# Swaps in a minibinder against an archaeosine synthase PUA domain

The target is the PUA domain of archaeosine synthase subunit alpha from Thermoplasma acidophilum.

Target sequence: LGKFTINKASADMFIKNGKFLVEIDDFKPTSNVYAMGVVDATEDIRQEDEVVLVHSGEVRGVGIAKMPARAMIELKKGIAVKVR

Starting binder sequence: PVVHQVALRRSPSDEVLDRRMQEIIERLLGPPLGGAPEIEEGDDPDVREIAVEADDHVLAVEFDRRTRTVTVQSNVPGVTPARVDAVVRDVLQ

In silico complex, binder last:
């Protein structure tokens, strides 16, 4: 796959459409977001999808999902998102 | 579960960083989880991460040199934001 770069317009569109979003706690992600740290995730996410990390409507980062949304919600360990 | 970030006044040297991050893990865990800490080979040379995963528990410590910030993520019982803050500052400041 080519490099994925999320700009403001793309991130705003994800938020507006409610797709490919991973809700996290109030922190600035830098490397990995673990599954136990995911508050919510939109159901459309599959492994290796590009996702936007959000908190209270604000973009906190972008990354690659390492598991589908259901796993992010259900698992207590494992990396949910590898942050870019 | 806890995610807590501590901003440092100064970066630890590369020479001692891994040992100090391992010390943070040891202090926060107490008894062994049954898994060995794994240094994560990251795609970003400015970020260092060490994590322990065992059973249903995770304790991950990462340091971002660009922002001088330590991030701790854990669902280990007894790991709280206040305890993370105290341990990280004692070990790295």
């Amino acid at each position: 796959l080519g490099k994925f770069t999320i700009n403001k317009a793309s991130a705003d569109m994800f938020i507006k459409n409610g797709k490919f979003l991973v809700e996290i706690d109030d922190f600035k992600p830098t490397s990995n977001v673990y599954a136990m740290g995911v508050v919510d995730a939109t159901e459309d996410i599959r492994q290796e999808d590009e996702v936007v990390l959000v908190h209270s409507g604000e973009v906190r980062g972008v990354g690659i999902a390492k598991m589908p949304a259901r796993a992010m919600i259900e698992l207590k360990k494992g990396i949910a998102v590898k942050v870019r | 579960p806890v995610v807590h970030q501590v901003a440092l006044r100064r970066s630890p040297s590369d020479e001692v960083l891994d040992r100090r991050m391992q010390e943070i893990i040891e202090r926060l865990l107490g008894p062994p989880l049954g898994g060995a800490p794994e240094i994560e080979e990251g795609d970003d040379p400015d970020v260092r991460e060490i994590a322990v995963e065992a059973d249903d528990h995770v304790l991950a410590v990462e340091f971002d040199r660009r922002t001088r910030t330590v991030t701790v993520q854990s669902n280990v019982p007894g790991v709280t934001p206040a305890r993370v803050d105290a341990v990280v500052r004692d070990v790295l400041q």

Every structure and every effect on binding described here is a computed prediction, not a measurement.

## Mutant 1: Q to E at position 5, D to E at position 55

Binder Q5 rests on target F27 and hydrogen-bonds to the target's K28 backbone, while the binder's D55 backbone bonds to target K77. Predicted verdict on this mutant: a greatly impaired binder.

No reliable pose emerges. Glutamate cannot donate a hydrogen bond as glutamine does, which may matter at position 5. The starting design remains the running best.

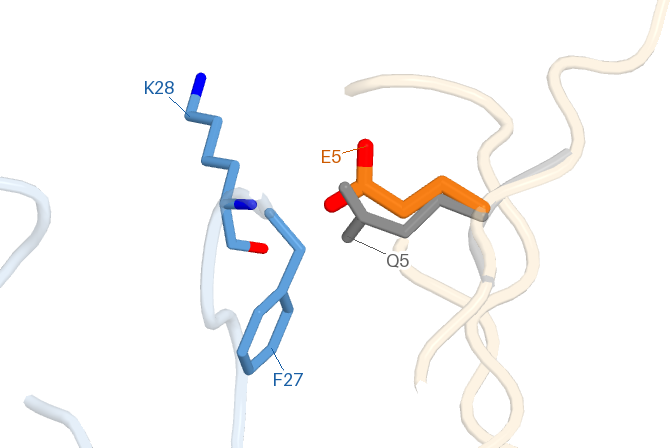
Q to E at position 5, laid onto the earlier pose, with the old side chain gray, the new orange, and target F27 and K28 blue. Here and below, any dashes link polar atoms that lie close in one sampled model; only those that persist from model to model count as bonds in the text.

## Mutant 2: Q to R at position 5, D to L at position 56

Binder Q5, on the first strand, meets target F27 and K28, and binder loop residue D56 lies against target K76. Predicted affinity stands far below that of the running best.

The binder's placement becomes uncertain. Arginine may be too long to reproduce glutamine's backbone bond, though either swap could be responsible.

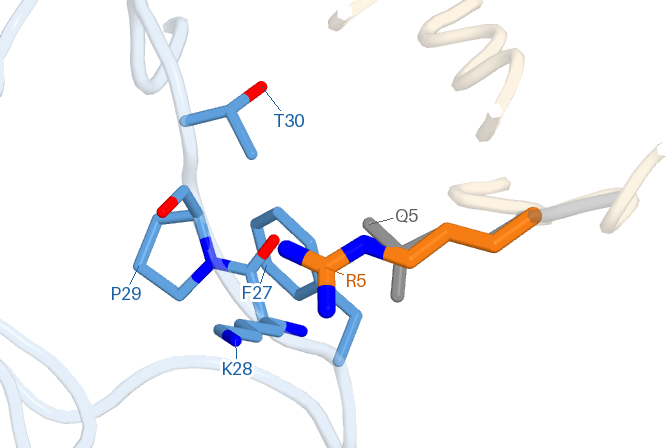
Q to R at position 5, laid onto the earlier pose near target F27 and K28.

## Mutant 3: G to E at position 34, V to L at position 58, T to N at position 71

Binder V58, on the third strand, nestles against target Y34, M36 and K77. Binder T71 grazes target F27 and T30, and the binder's helical G34 has no steady contact. The predicted interface is worse than that of the running best.

L58 keeps target Y34 and M36 but loses K77, and contacts with target K76 and S31 lapse elsewhere. The larger leucine may shift how the sheet sits.

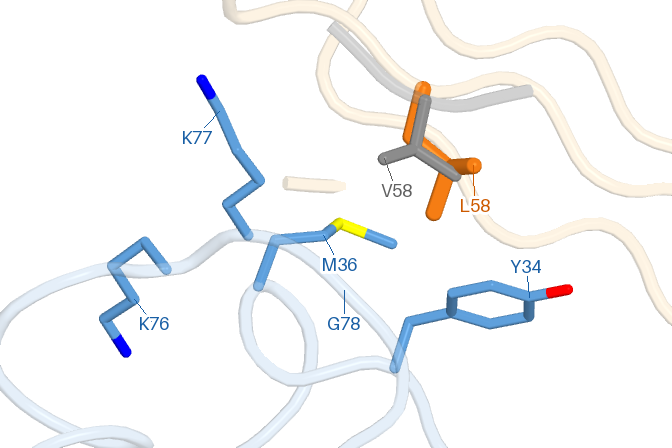
V to L at position 58, with target Y34, M36 and K77.

## Mutant 4: D to E at position 43, D to L at position 56

In the binder's loops, D43 brushes target K82 and D56 leans on target K76. The thing to know about this pair is that it weakens the predicted interaction.

E43 has no steady partner, and L56 hardly reaches K76. Removing a negative charge beside the target's lysines plausibly costs attraction.

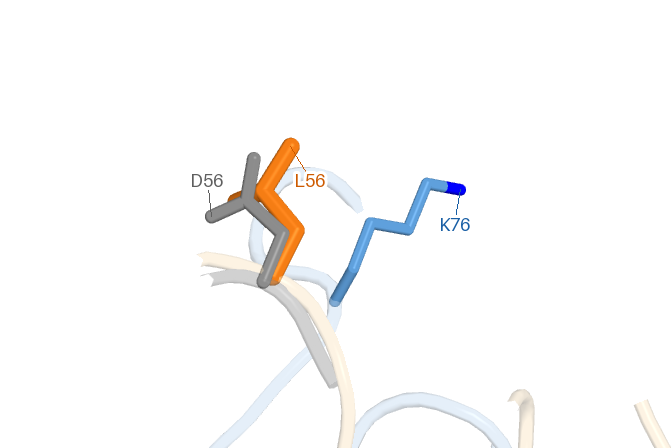
D to L at position 56, with target K76.

## Mutant 5: Q to R at position 22, E to Q at position 62

Binder E62, on the third strand, hydrogen-bonds to target T30 and the S31 backbone. The binder's helical Q22 has no steady contact. With these swaps, the complex is expected to form more readily.

Q62 lies against target S31 and bonds to the N32 backbone, while R22 finds no partner. An amide can donate to a backbone carbonyl, which may explain the gain. Both swaps enter the running best.

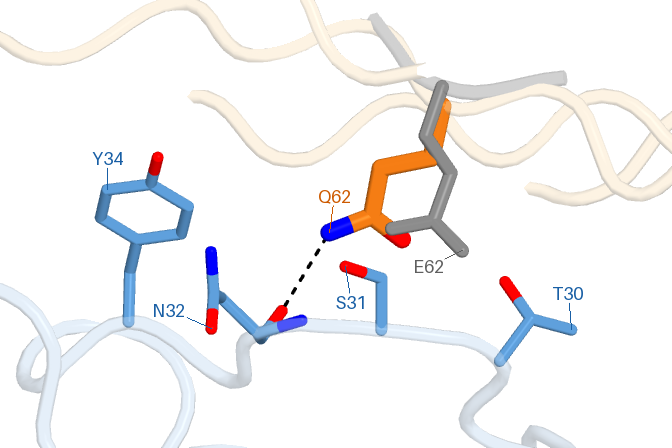
E to Q at position 62, with target T30, S31 and N32.

## Mutant 6: E to N at position 41, D to S at position 56, V to I at position 58

Binder E41 skims target K82, D56 meets target K76, and V58 touches target Y34, M36 and K77. For predicted binding, these swaps are harmful.

I58 loses K77, as leucine did, and S56 only grazes K76 and K77. Extra bulk or lost charge could loosen the hold on this target loop.

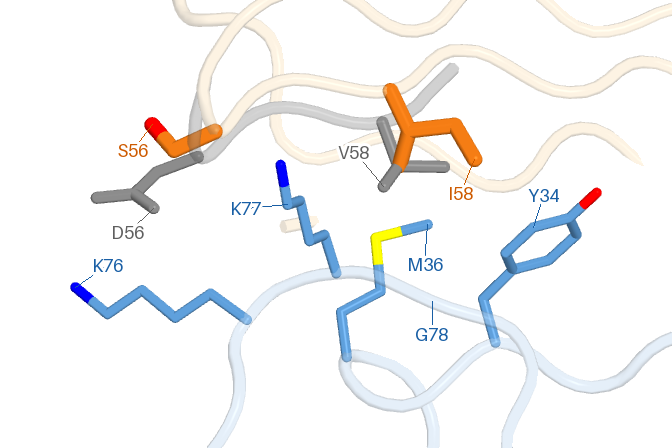
V to I at position 58 and D to S at position 56, with target Y34, M36, K76 and K77.

## Mutant 7: E to D at position 40, Q to M at position 73

Binder Q73, on the fourth strand, hydrogen-bonds to the target backbone at N32 and Y34. Binder E40 lightly touches target N32, Y34 and I79. Computed verdict: an impaired binder.

M73 settles on target V33, and D40 has no lasting contact. Nonpolar packing probably fails to repay the lost backbone bonds.

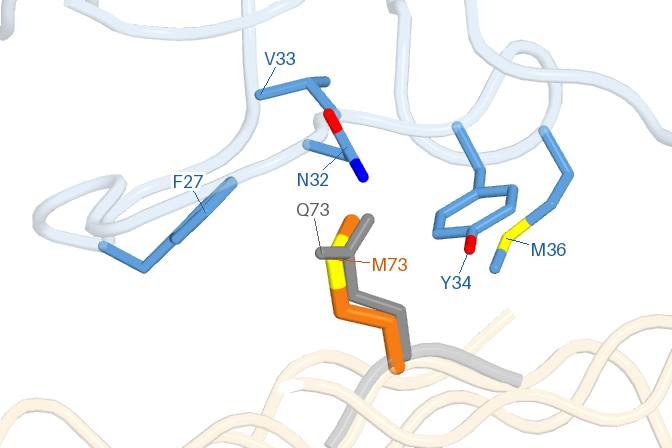
Q to M at position 73, with target N32, V33 and Y34.

## Mutant 8: E to M at position 41, N to R at position 75

Binder loop residue N75 sits against target M36 and bonds to the K76 backbone, while binder E41 grazes target K82. Modelled affinity falls below that of the running best.

R75 keeps the bond but leaves M36, and M41 has no steady partner. Contacts rearrange elsewhere, with binder V58 losing target Y34, suggesting that arginine fits awkwardly.

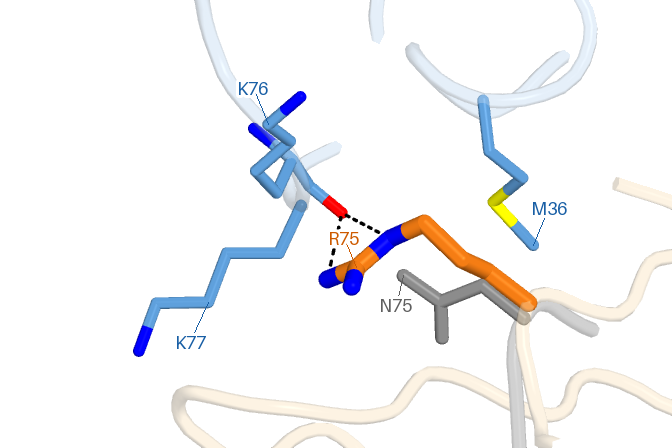
N to R at position 75, with target M36, K76 and K77.

## Mutant 9: E to Y at position 49, D to P at position 56

Binder E49, on the second strand, hydrogen-bonds to target S31, N32 and Y34. Binder D56 rests on target K76. The modelled interface is far worse than that of the running best.

Y49 trades those bonds for contact with target I79, and P56 scarcely meets K76. The lost polar network is a likely cause, though proline may also distort the binder's loop.

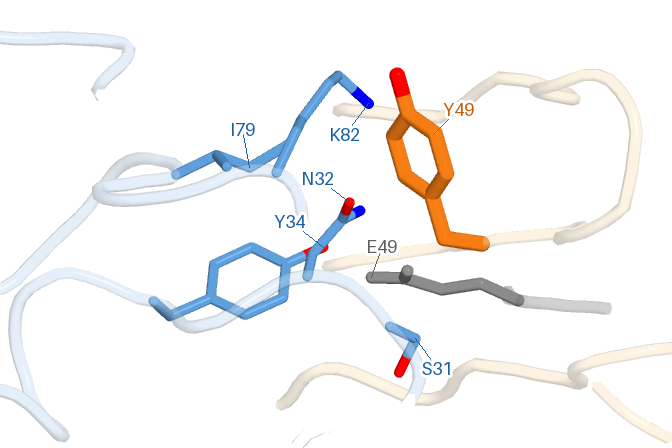
E to Y at position 49, with target S31, N32, Y34 and I79.

## Mutant 10: Q to A at position 5, Q to N at position 62

Binder Q5 engages target F27 and K28, and binder Q62 engages target S31 and N32. The point to know is that these swaps greatly weaken the predicted interaction.

A5 loses steady contact, and N62 bonds to target T30 instead. Both positions may need glutamine's reach.

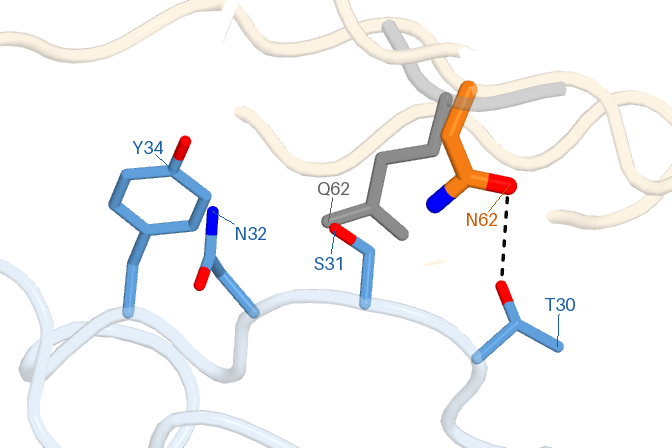
Q to N at position 62, with target T30, S31 and N32.

## Mutant 11: P to A at position 37, H to V at position 57, D to L at position 64

Binder D64, on the third strand, lies against target T30. Binder P37 and H57 have no steady target contacts. If the binder takes these swaps, its complex is predicted to form more readily.

L64 still covers T30, while A37 and V57 find no partners. Binder T71 now bonds to target T30, D56 forms a salt bridge with target K77, and P1 meets target M36. Leucine may suit threonine's methyl group better than a charge does, but the other swaps could contribute. All three join the running best.

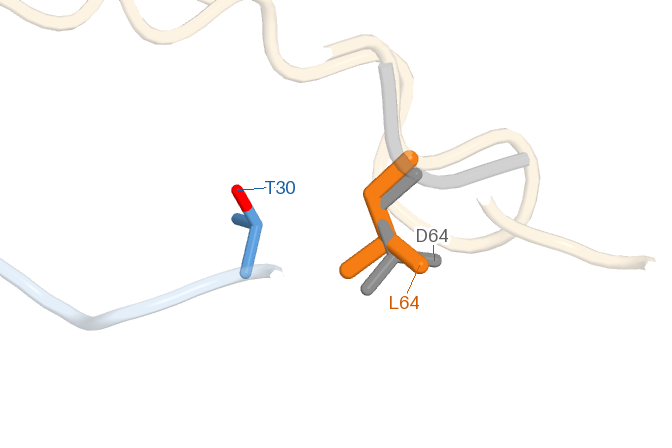
D to L at position 64, with target T30.

## Mutant 12: V to R at position 3, N to P at position 75

Binder V3 rests on target F27, and binder N75 holds target M36 and the K76 backbone. For modelled binding, the pair is very harmful.

No dependable pose is found. Arginine brings charge to a nonpolar contact and proline removes a hydrogen-bonding amide, so either could be the cause.

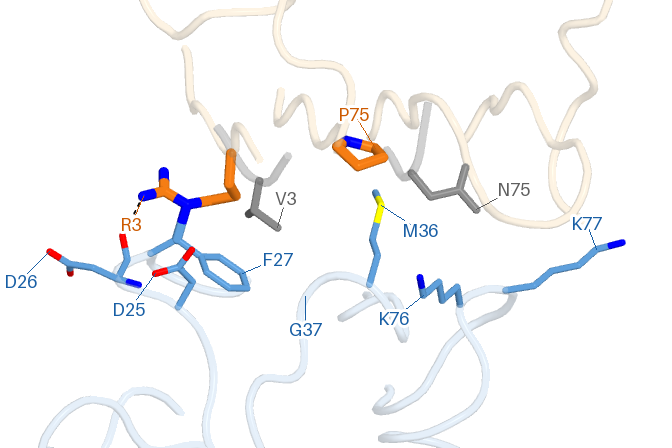
V to R at position 3 and N to P at position 75, with target F27, M36 and K76.

## Mutant 13: D to Q at position 43, S to V at position 74

In the running best, binder D43 forms a salt bridge with target K82, and S74 brushes target M36. Predicted verdict: a severely impaired binder.

Q43 hydrogen-bonds to K82, and V74 still only brushes M36. The bridge to target K77 and the bond to its K76 backbone disappear. Weaker charge pairing or a nudged fourth strand might account for the drop.

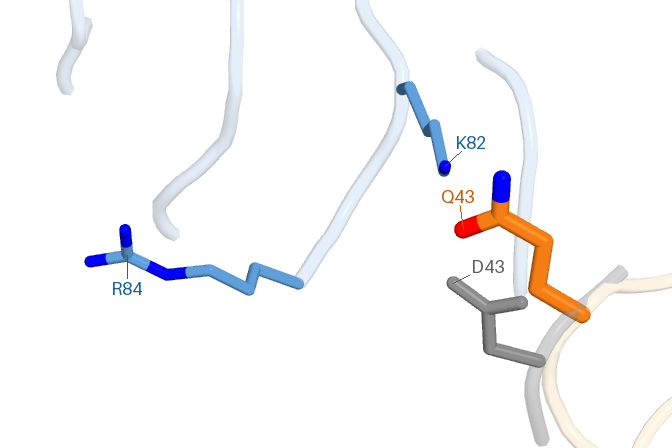
D to Q at position 43, with target K82 and R84.

## Mutant 14: A to I at position 51, A to Y at position 60

On neighbouring binder strands, A60 sits against target Y34 and A51 just reaches it. Expected affinity stands far below that of the running best.

The complex has no trustworthy arrangement. The larger side chains probably fill the space that the target's ring needs.

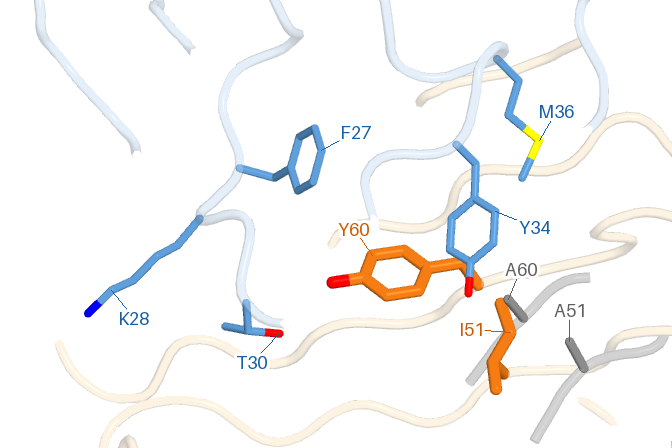
A to Y at position 60 and A to I at position 51, with target F27, Y34 and M36.

## Mutant 15: R to E at position 19, G to S at position 42

Neither binder R19, in the first helix, nor binder G42, in a loop, steadily contacts the target. The computed interface is better than that of the running best.

The new residues have no steady contacts either, although binder Q62 gains a bond to the target's S31 backbone. Direct contacts at the swapped positions do not explain the gain. Both swaps are carried forward.

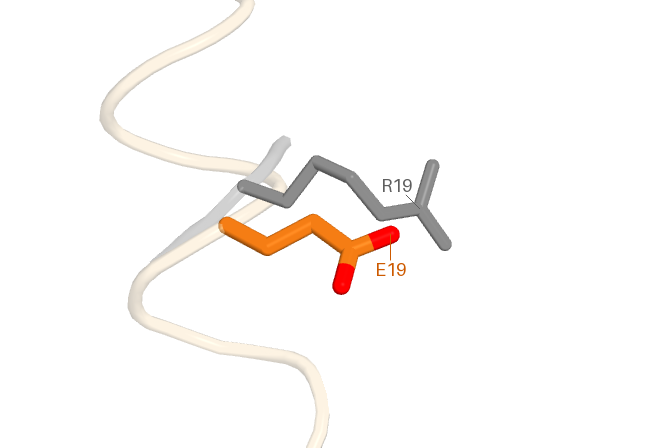
R to E at position 19, with no target residue near enough to draw.

## Mutant 16: Q to E at position 62, S to V at position 74

Binder Q62 now bonds to target T30 and the backbone of S31 and N32, while binder S74 grazes target M36. What matters about this pair is that it sharply weakens the predicted interaction.

The pose is unresolved. Losing the amide donor is a plausible reason, but V74 also appears in mutant 13 and may share the blame.

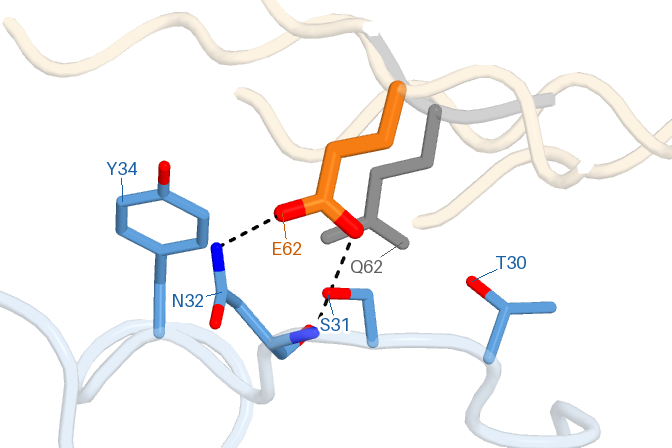
Q to E at position 62, with target T30, S31 and N32.

## Mutant 17: A to K at position 51, A to D at position 60

Binder A60 supports target Y34, with binder A51 at the margin of that contact. After these swaps, the complex is expected to form much less readily.

D60 touches and hydrogen-bonds to Y34, and K51 skims it, but binder E49 and E53 stop packing against it. Despite the added bond, larger, charged residues seem to disturb the ring's seat.

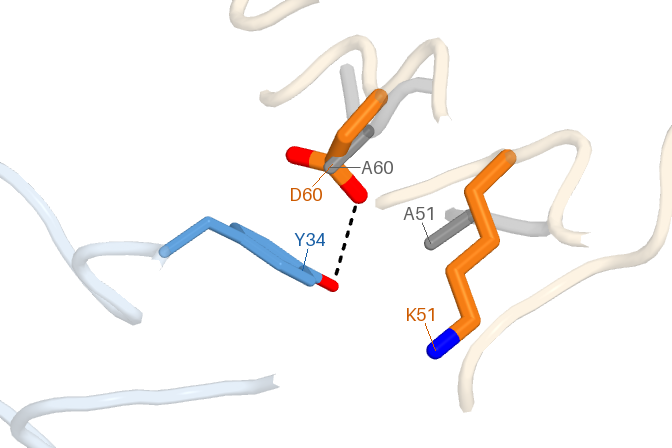
A to D at position 60 and A to K at position 51, with target Y34.

## Mutant 18: Q to E at position 5, Q to E at position 62, N to D at position 75

These binder amides all bond to the target backbone: Q5 at K28, Q62 at S31 and N32, and N75 at K76. For predicted binding, the swaps are highly damaging.

No convincing pose remains. Each acid keeps roughly the same shape, pointing to lost hydrogen-bond donors or excess negative charge.

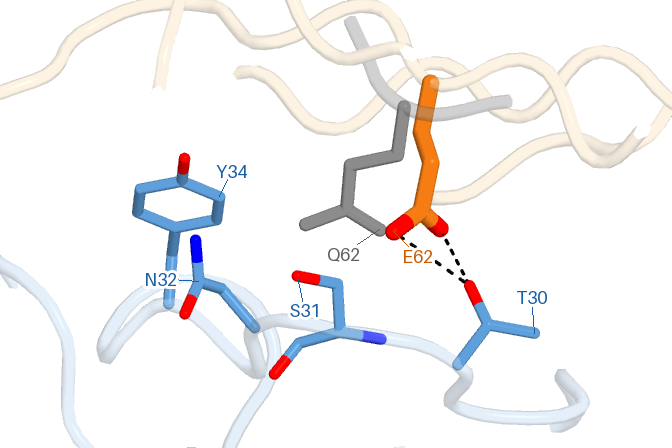
Q to E at position 62, with target T30, S31, N32 and Y34.

## Mutant 19: V to P at position 47, Q to E at position 62, L to D at position 64

Binder V47 grazes target T30 and S31, Q62 bonds along target T30 to N32, and L64 covers target T30. Computed verdict: a greatly impaired binder.

All three new residues touch T30, but E62 lacks the bond to target N32, and binder E49 loses its bond to target S31. The acids may weaken this network, and proline may disrupt the second strand.

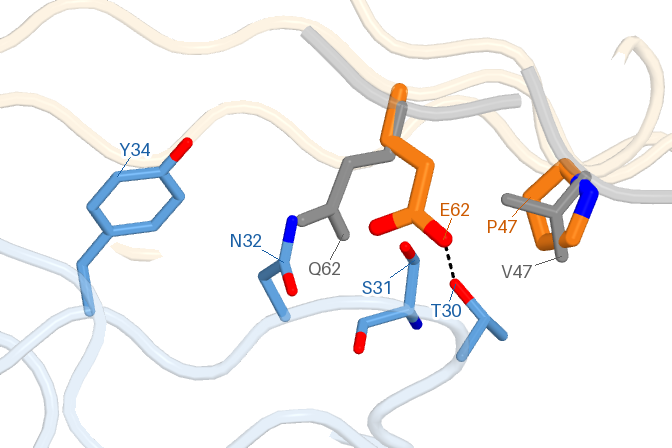
Q to E at position 62 and V to P at position 47, with target T30, S31 and N32.

## The final design and what the target wants

Mutant 15 is the overall best, with predicted binding far better than the start. It combines its own swaps with those of mutants 5 and 11, giving binder E19, R22, A37, S42, V57, Q62 and L64.

Final sequence: PVVHQVALRRSPSDEVLDERMREIIERLLGPPLGGAAEIEESDDPDVREIAVEADDVVLAVQFLRRTRTVTVQSNVPGVTPARVDAVVRDVLQ

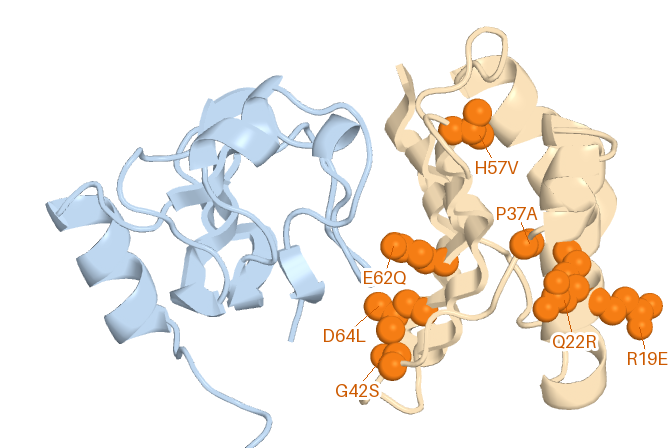
The final complex, with the target pale blue, the binder pale orange and the changed side chains as orange spheres.

The predictions favor a binder whose amides reach the target backbone: Q5 at target K28, Q62 at S31 and N32, Q73 at N32 and Y34, and N75 at K76. Around target Y34, they favor binder E49 for hydrogen bonds, compact V58 for packing, and small A51 and A60 to leave room. Nonpolar binder V3 and L64 suit target F27 and T30, while acidic binder D43 and D56 pair with target lysines, K3 and K77 respectively in the final model.

Because the swaps come in groups, each positional preference is an inference. Taken together, the predictions argue against turning the interface amides into acids or changing their reach, crowding target Y34, removing the lysine-facing charges, and placing proline at binder positions 47, 56 or 75.